# Side-chain requirements for a nanobody against a DUF2200 protein

The site considered here, on a bacterial DUF2200 domain-containing protein, posed a problem of mixed chemistry. Its largely helical surface set nonpolar side chains among arginines, a glutamine and an aspartate. Covering nonpolar surface is generally favourable, but stripping water from polar groups is costly unless they find new partners.

Target sequence: MHRLFTMSFATIYPLYVQKVERKGHTREELNEVLEWLTGFDEAALERHIAAGTTVQELFEDAQLNPNASLITGVICGIRVEEIEDPLMQKIRYMDKLVDELARGKKMTSILRAA

Starting nanobody sequence: QLQLVETGGGLVKPGGSLRLSCVVSGFDFDPAVMAWVRQAPGKELEWVSSIIILGNITYYEDSVKGRFTISTDNAKNTLYLQMSSLKPEDTAVYYCARHPSLFEVFSPGPHHWGQGTQVTVSS

This is the structural model for those sequences.
């Protein structure tokens, strides 16, 4: 079992908030990205945080945006579109989009459209 | 410019202890994911320990659990690795590293690391 899969979303979420807020972006923008990717609304994200849901469980419950496959590019030296393990790929999609927000990419570019 | 300076290495007998330090400058220390990695002679880089500084959340490679403790002093922008019960197989150059992604907490592949500090465990 990959150790990343058992990380709690409650651990991850505040780190993402801090990452984007330090670059002048808002928690609301972060939530918009997360909601686009996972299909959750804000209440569902809050429930997963309160429940201590793991990232594995989070993505098992998620309805991944059908345009997630348009997410390409490098994070930590790995091209996300080339990742073979589906769960790892979904985790890296999330990480990639949050990094794009932190780097100041426009929301219209982050939220992939066909 | 990110700067990472490791100190505290040395020669120690098996069962001994050392504390490694890494002074960090050039970025905000609090949000960082920081790690210790090591490279023994002729071996690949091996992840040792990571800390997610927000929330003080720590992770350890199995062979060092219970013997090594990662910690920070945010006021001094310093990362530590307290090593005890040292074994000859702990002999390596130890590097302090910053990870650009939260999901690299177990990976030895950072984009930024220091010059390293030598730890030698020998009779």
């Amino acid at each position: 079992m990959h150790r990343l899969f058992t990380m709690s979303f409650a651990t991850i979420y505040p780190l993402y908030v801090q990452k984007v807020e330090r670059k002048g972006h808002t928690r609301e923008e972060l939530n918009e990205v997360l909601e686009w990717l996972t299909g959750f609304d804000e209440a569902a994200l809050e429930r997963h945080i309160a429940a201590g849901t793991t990232v594995q469980e989070l993505f098992e419950d998620a309805q991944l945006n059908p345009n997630a496959s348009l997410i390409t590019g490098v994070i930590c030296g790995i091209r996300v579109e080339e990742i073979e393990d589906p769960l790892m790929q979904k985790i890296r999609y999330m990480d990639k989009l949050v990094d794009e927000l932190a780097r100041g990419k426009k929301m219209t570019s982050i939220l992939r459209a066909a | 410019q990110l700067q990472l300076v490791e100190t505290g290495g040395g020669l120690v007998k098996p069962g001994g202890s050392l504390r490694l330090s890494c002074v960090v400058s050039g970025f905000d220390f609090d949000p960082a994911v920081m790690a210790w990695v090591r490279q023994a002679p002729g071996k690949e880089l091996e992840w040792v320990s990571s800390i997610i500084i927000l929330g003080n959340i720590t992770y350890y490679e199995d062979s060092v659990k219970g013997r090594f403790t990662i910690s920070t002093d945010n006021a001094k922008n310093t990362l530590y690795l307290q090593m005890s019960s040292l074994k000859p197989e702990d002999t390596a150059v130890y590097y302090c590293a910053r990870h650009p992604s939260l999901f690299e907490v177990f990976s030895p592949g950072p984009h930024h690391w220091g010059q390293g500090t030598q730890v030698t465990v020998s009779s």

All structures and binding outcomes described here were predicted by computation, and none was measured. Residues were numbered sequentially along each chain, without an antibody numbering scheme. Each trial mutated the current lead, initially the starting nanobody, within its binding loops (CDR1 to CDR3), and only improvements were carried forward.

## 1. F103N

As a variant of the starting design, F103N was predicted to be a weaker binder. Phe103 in CDR3 had packed against target Leu4, Ile12, Ile91, Met94 and Asp95, with its backbone hydrogen-bonded to Arg92. The variant could not be placed reliably, plausibly because a small amide was a poor substitute for the ring in these largely nonpolar surroundings.

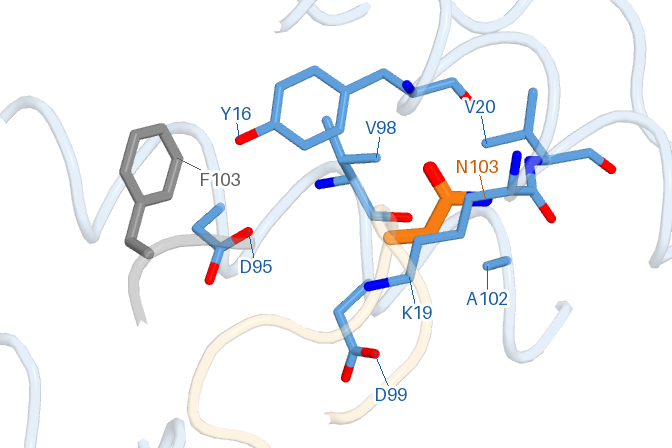
F103N laid onto the earlier pose, with the old side chain gray, the new one orange, and target residues including Tyr16 and Asp95 blue. Only one of the repeated predictions is pictured each time, with dashes for its possible hydrogen bonds; the text counts only contacts that most of the models share.

## 2. I57V

For the I57V variant, the computed strength of binding stayed about the same. Isoleucine and valine at this CDR2 position both only grazed target Thr11, so the missing methyl group apparently mattered little. The starting design remained the current lead.

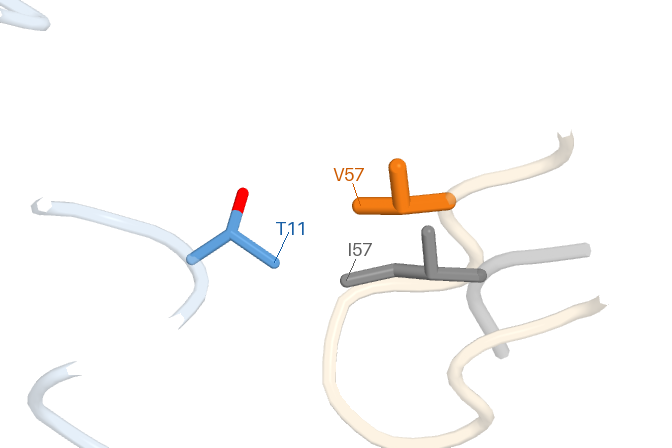
I57V beside target Thr11.

## 3. L102V

When L102V was applied, binding was predicted to strengthen greatly. Leu102 in CDR3 had rested on target Leu15, whereas valine reached both Ile12 and Leu15, and binder Val105 gained contact with target Met7. The shorter, β-branched side chain may have let the loop seat more closely. This variant became the current lead.

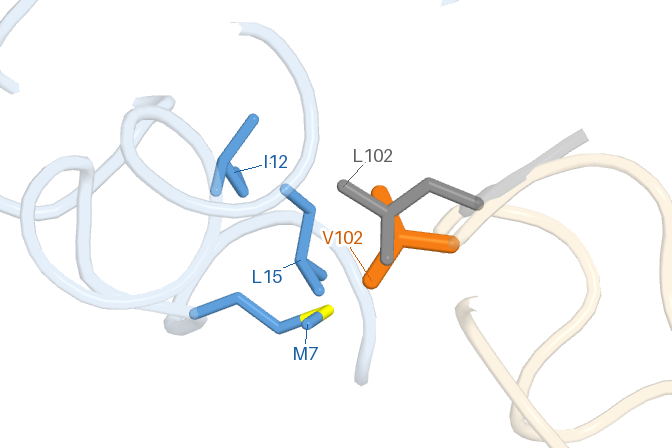
L102V with target Met7, Ile12 and Leu15.

## 4. I52N

Under I52N, modelled affinity went down sharply. Asn52 in CDR2 kept the isoleucine's contact with target Leu15 and added a hydrogen bond to Gln18, but the pose shifted. Binder Leu54 left target Pro14 and Leu15, and binder Glu104 left target Cys76. New contacts, including a salt bridge from Glu104 to target Arg3, apparently could not repay the disturbed packing.

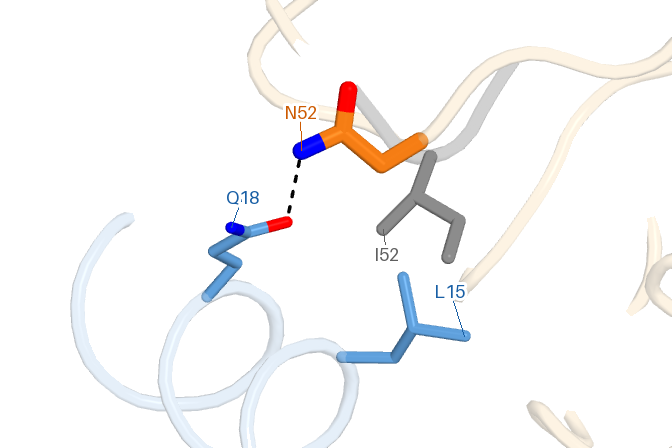
I52N near target Leu15 and Gln18, with the old binder laid onto the new pose.

## 5. D30E

The D30E variant showed essentially unchanged predicted binding. Asp30 in CDR1 had hydrogen-bonded to target Gln18 and Arg22 and formed a salt bridge with the latter. Glu30 held no lasting contact, although binder Pro31 now leaned on Arg22. Those polar bonds may have been worth little in competition with water, and the mutation was not retained.

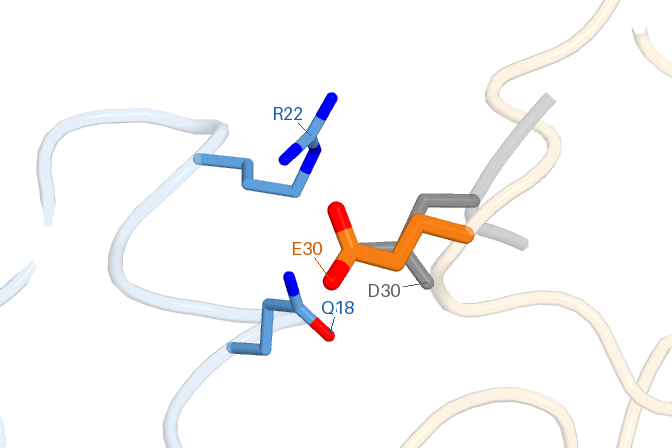
D30E with target Gln18 and Arg22.

## 6. F106G

Introducing F106G greatly decreased the binder's predicted affinity. Phe106 in CDR3 had covered target Arg3 and Leu4, and glycine offered nothing in its place. Binder Tyr59 gained contact with target Met7, but binder Lys65 came near the like-charged Arg3. Loss of the ring's packing was the likeliest cause.

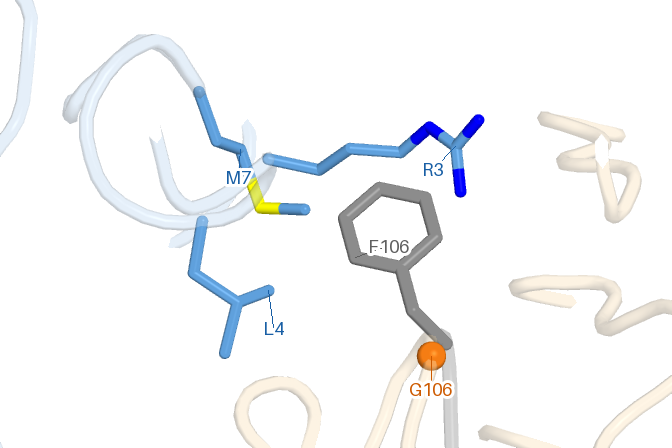
F106G with target Arg3, Leu4 and Met7.

## 7. I57T/F106E

As a variant of the current lead, I57T/F106E was predicted to be a far weaker binder. Binder Ile57 had lain against target Thr11, and Phe106 against target Arg3 and Leu4, but no dependable pose emerged for their replacements. Losing the ring again could have explained this, although the threonine may have contributed.

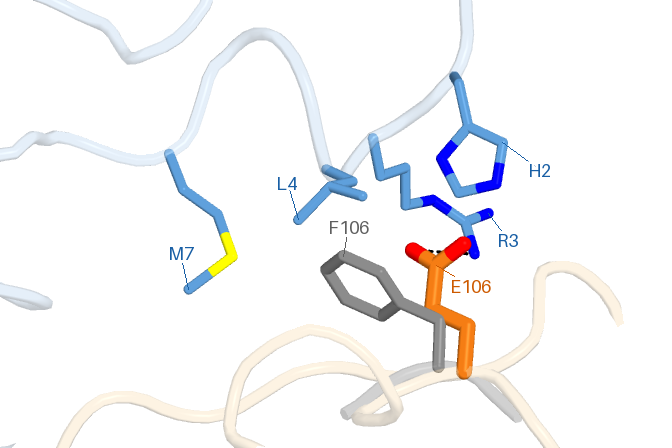
F106E with target His2, Arg3, Leu4 and Met7.

## 8. E104W

For the E104W variant, the modelled strength of binding shrank. Glu104 in CDR3 had touched target Cys76 and formed a salt bridge with Arg92. Tryptophan spread across Cys76, Ile78 and Arg92 of the target, but the broader packing seemed to be worth less than the charge pair.

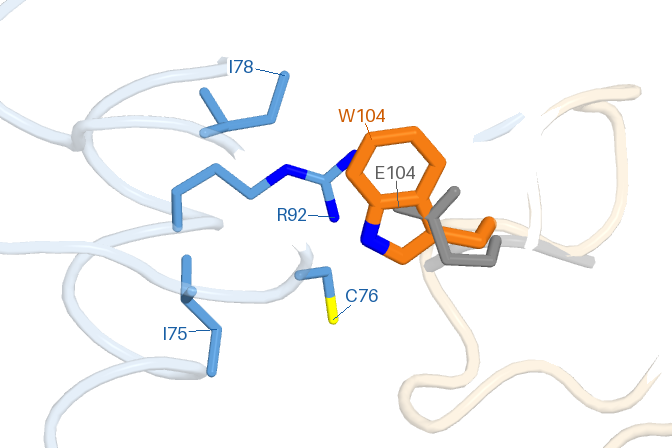
E104W with target Cys76, Ile78 and Arg92.

## 9. I52W

When I52W was applied, binding was expected to weaken severely. Binder Ile52 had sat against target Leu15, and the variant had no trustworthy pose. The indole was probably too bulky for a position that suited a moderate aliphatic side chain.

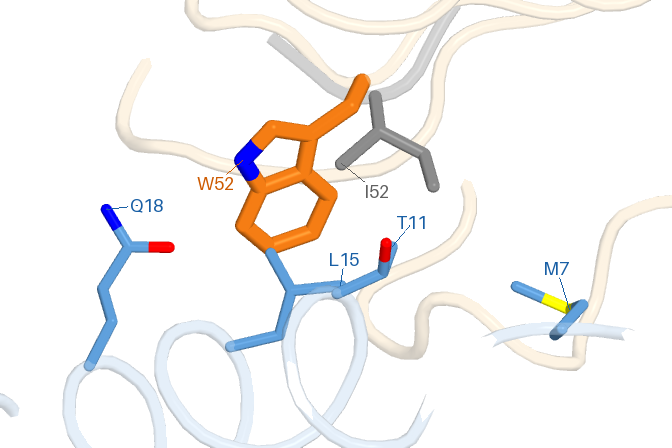
I52W laid onto the earlier pose, near target Met7, Thr11, Leu15 and Gln18.

## 10. I52M/V102F

Under I52M/V102F, computed affinity went down. Binder Met52 preserved the contact with target Leu15, while Phe102 kept Leu15 but exchanged target Ile12 for Tyr16. Binder Leu54 moved from target Pro14 and Leu15 to Lys19 and Arg22, and binder Val105 lost target Met7. The new shapes may have displaced neighbouring residues, but neither mutation was tested alone.

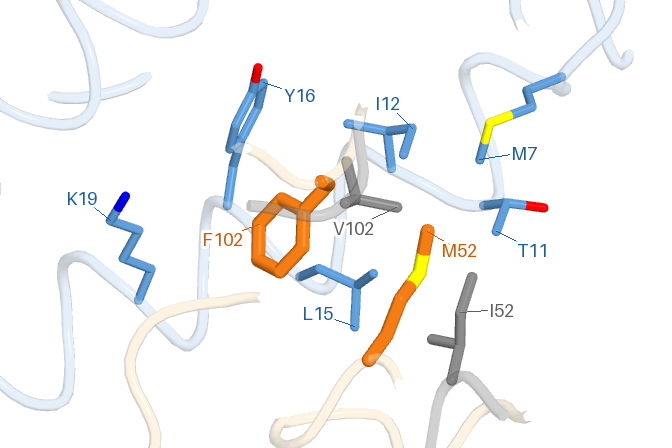
I52M/V102F with target residues including Ile12, Leu15 and Tyr16.

## 11. P31G

The P31G variant showed much the same predicted binding as the current lead and was not kept. Pro31 in CDR1 had only brushed target Arg22, and glycine made similarly faint contact with target Leu15 and Gln18. Proline's rigidity appeared dispensable here.

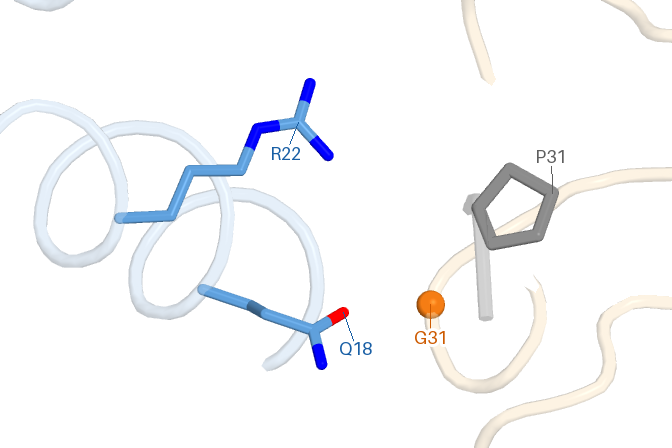
P31G with target Gln18 and Arg22.

## 12. L54V/Y59V

Introducing L54V/Y59V into CDR2 steeply decreased modelled affinity. Leu54 had packed against target Pro14 and Leu15, whereas valine met Leu15 and Gln18. Position 59 lost its light touch on target Met7, and binder Val105 also lost its packing there. Reduced nonpolar coverage was a plausible cause, though it could not be assigned to either mutation.

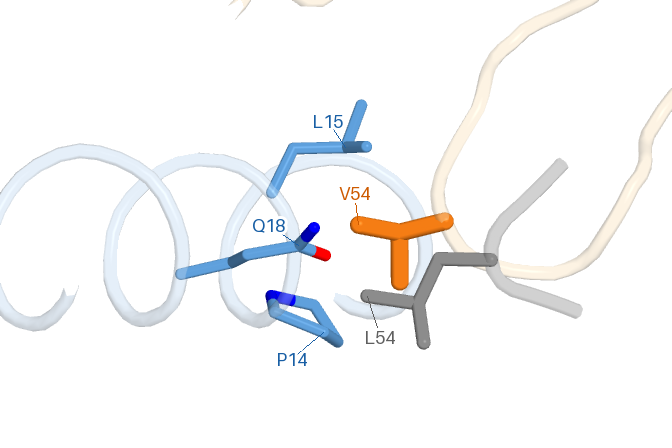
L54V with target Pro14, Leu15 and Gln18.

## 13. P31S/F103W

As a variant of the current lead, P31S/F103W was predicted to be a stronger binder. Binder Ser31 hydrogen-bonded to target Arg22, which proline had scarcely reached. Binder Trp103 kept the phenylalanine's contacts with target Ile12, Ile91, Met94 and Asp95, gave up Leu4, added packing against Val55 and Arg92, and hydrogen-bonded to Tyr16 and Asp95. Elsewhere, binder Phe106 gained target Met7, while binder Ser101 and Glu104 released target Asp95 and Cys76, respectively.

An indole, with its broad face and NH donor, seemed well suited to this mixed pocket, but its share of the gain was not isolated. Both mutations joined L102V in the current lead.

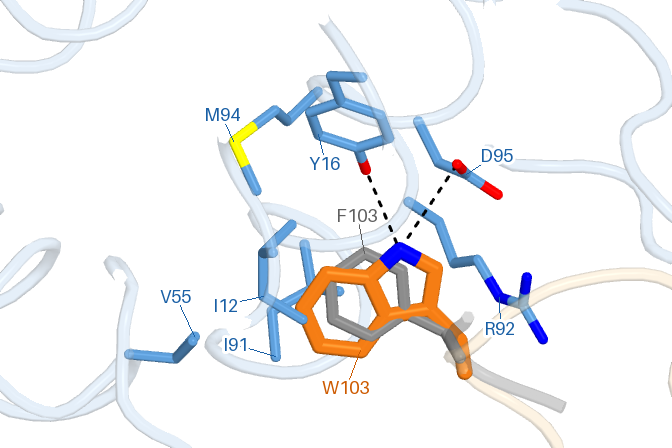
F103W among target Ile12, Tyr16, Val55, Ile91, Arg92, Met94 and Asp95.

## 14. W103L

For the W103L variant, the predicted strength of binding fell. Leucine touched target Leu4, Ile91, Arg92 and Asp95, but lacked the tryptophan's hydrogen bonds and its reach to Ile12, Val55 and Met94. Although binder Ser101 regained its bond to Asp95, a smaller aliphatic group apparently filled the pocket less well.

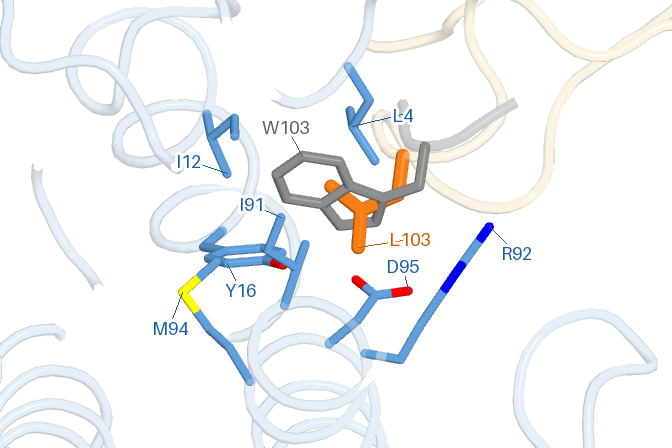
W103L with target residues including Leu4, Ile12, Tyr16 and Asp95.

## 15. S31W/F106D

When S31W/F106D was applied, binding was predicted to weaken greatly. Binder Ser31 had bonded to target Arg22, and Phe106 had covered target Arg3, Leu4 and Met7. With no reliable pose for the variant, contacts could not distinguish the effect of bulk at position 31 from that of replacing the ring with a charge.

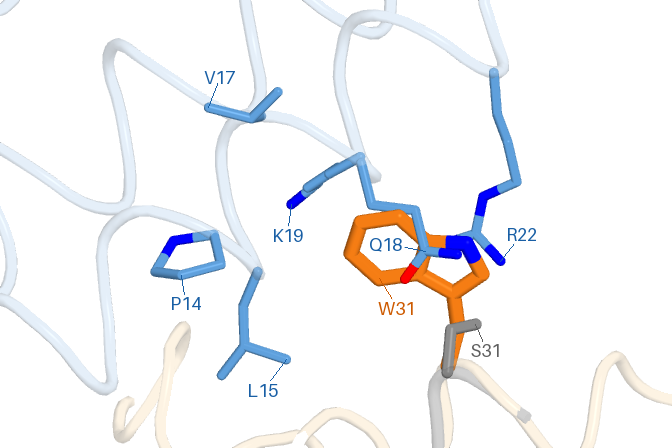
S31W laid onto the earlier pose, near target residues including Gln18, Lys19 and Arg22.

## 16. W103V/E104A

Under W103V/E104A, modelled affinity declined. Binder Val103, like leucine before it, met target Leu4, Ile91, Arg92 and Asp95 without the indole's hydrogen bonds. Binder Ala104 only skimmed target Cys76 and Arg92 and could not form the glutamate's salt bridge. Both losses probably contributed.

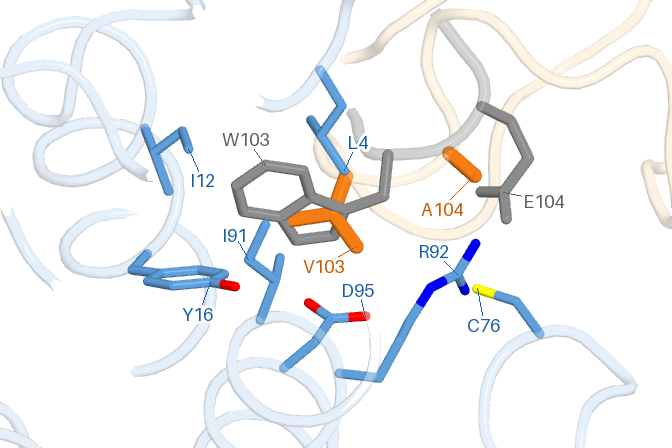
W103V/E104A with target residues including Cys76, Ile91, Arg92 and Asp95.

## 17. V102T

The V102T variant showed greatly reduced predicted binding. Binder Val102 had nestled against target Ile12 and Leu15, and the variant could not be positioned with confidence. Because threonine nearly matches valine in shape, the likely penalty was burial of a hydroxyl against nonpolar side chains.

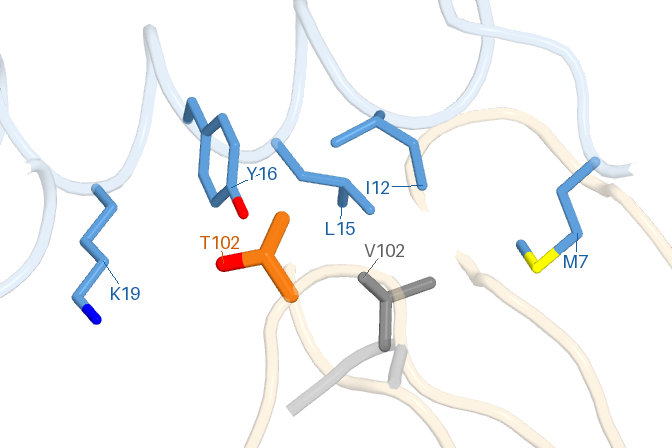
V102T laid onto the earlier pose, near target residues including Ile12 and Leu15.

## 18. S101D/W103V

Introducing S101D/W103V sharply decreased computed affinity. Binder Ser101 had lightly touched target Cys76, Arg92 and Asp95, beside the pocket filled by Trp103, and the variant yielded no credible pose. Repulsion between the new aspartate and Asp95 may have compounded the loss of the indole, although S101D was not tested alone.

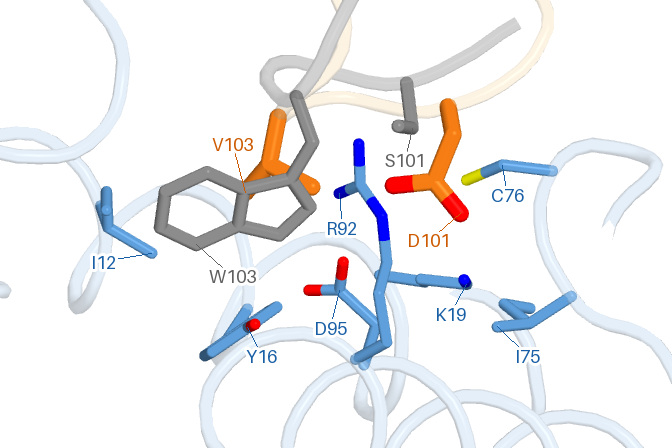
S101D/W103V with target residues including Tyr16, Cys76, Arg92 and Asp95.

## 19. G55L/I57V

As a variant of the current lead, G55L/I57V was predicted to be a stronger binder. Gly55 in CDR2 had made no stable contact, whereas leucine lay across target Thr11, Pro14 and Leu15. Binder Val57 relinquished the isoleucine's contact with Thr11, and binder Leu54 left Pro14. Since I57V alone had been neutral, albeit in the starting design, the new leucine was the likelier source of the gain. Both mutations were retained.

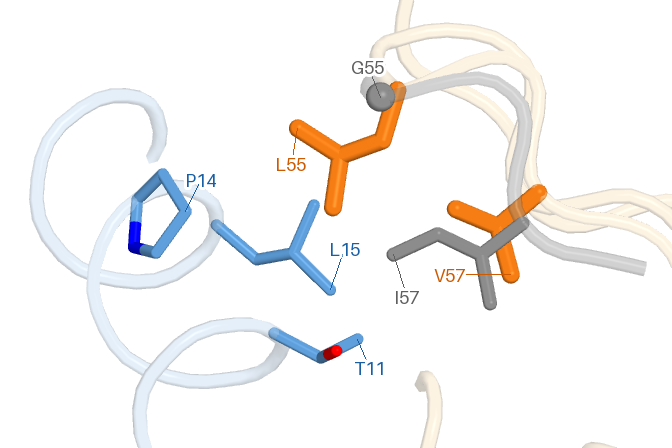
G55L/I57V with target Thr11, Pro14 and Leu15.

## The resulting design and the requirements of the site

The best design carried P31S/G55L/I57V/L102V/F103W. It was predicted to bind far better than the starting nanobody, through a confidently modelled interface.

Final sequence: QLQLVETGGGLVKPGGSLRLSCVVSGFDFDSAVMAWVRQAPGKELEWVSSIIILLNVTYYEDSVKGRFTISTDNAKNTLYLQMSSLKPEDTAVYYCARHPSVWEVFSPGPHHWGQGTQVTVSS

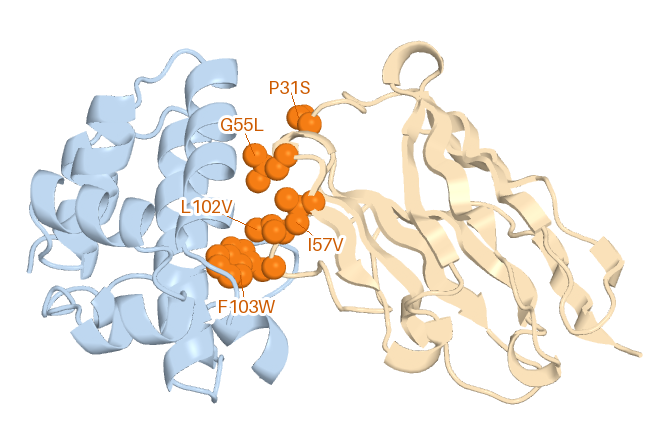
The final complex, with the target pale blue, the binder pale orange, and side chains that differ from the start as orange spheres.

The predictions favoured an interface built around the binder's CDR3. Position 102 did best with a compact, nonpolar valine against target Ile12 and Leu15. Position 103 called for a large aromatic group, and the best designs used tryptophan, which packed against target Ile12, Val55, Ile91 and Met94 and hydrogen-bonded to Tyr16. Glutamate was preferred at 104, paired with target Arg92, and phenylalanine at 106, over target Arg3, Leu4 and Met7.

In CDR2, the predictions favoured medium-sized aliphatic residues, with Ile52, Leu54 and Leu55 gathered around target Leu15. The single mutations at binder positions 30, 31 and 57 made little difference.

The changes to avoid, on this computed evidence, were polar side chains at binder positions 52 and 102, excess bulk at 52, removal of the rings at 103 and 106, and trading the salt bridge at 104 for extra packing.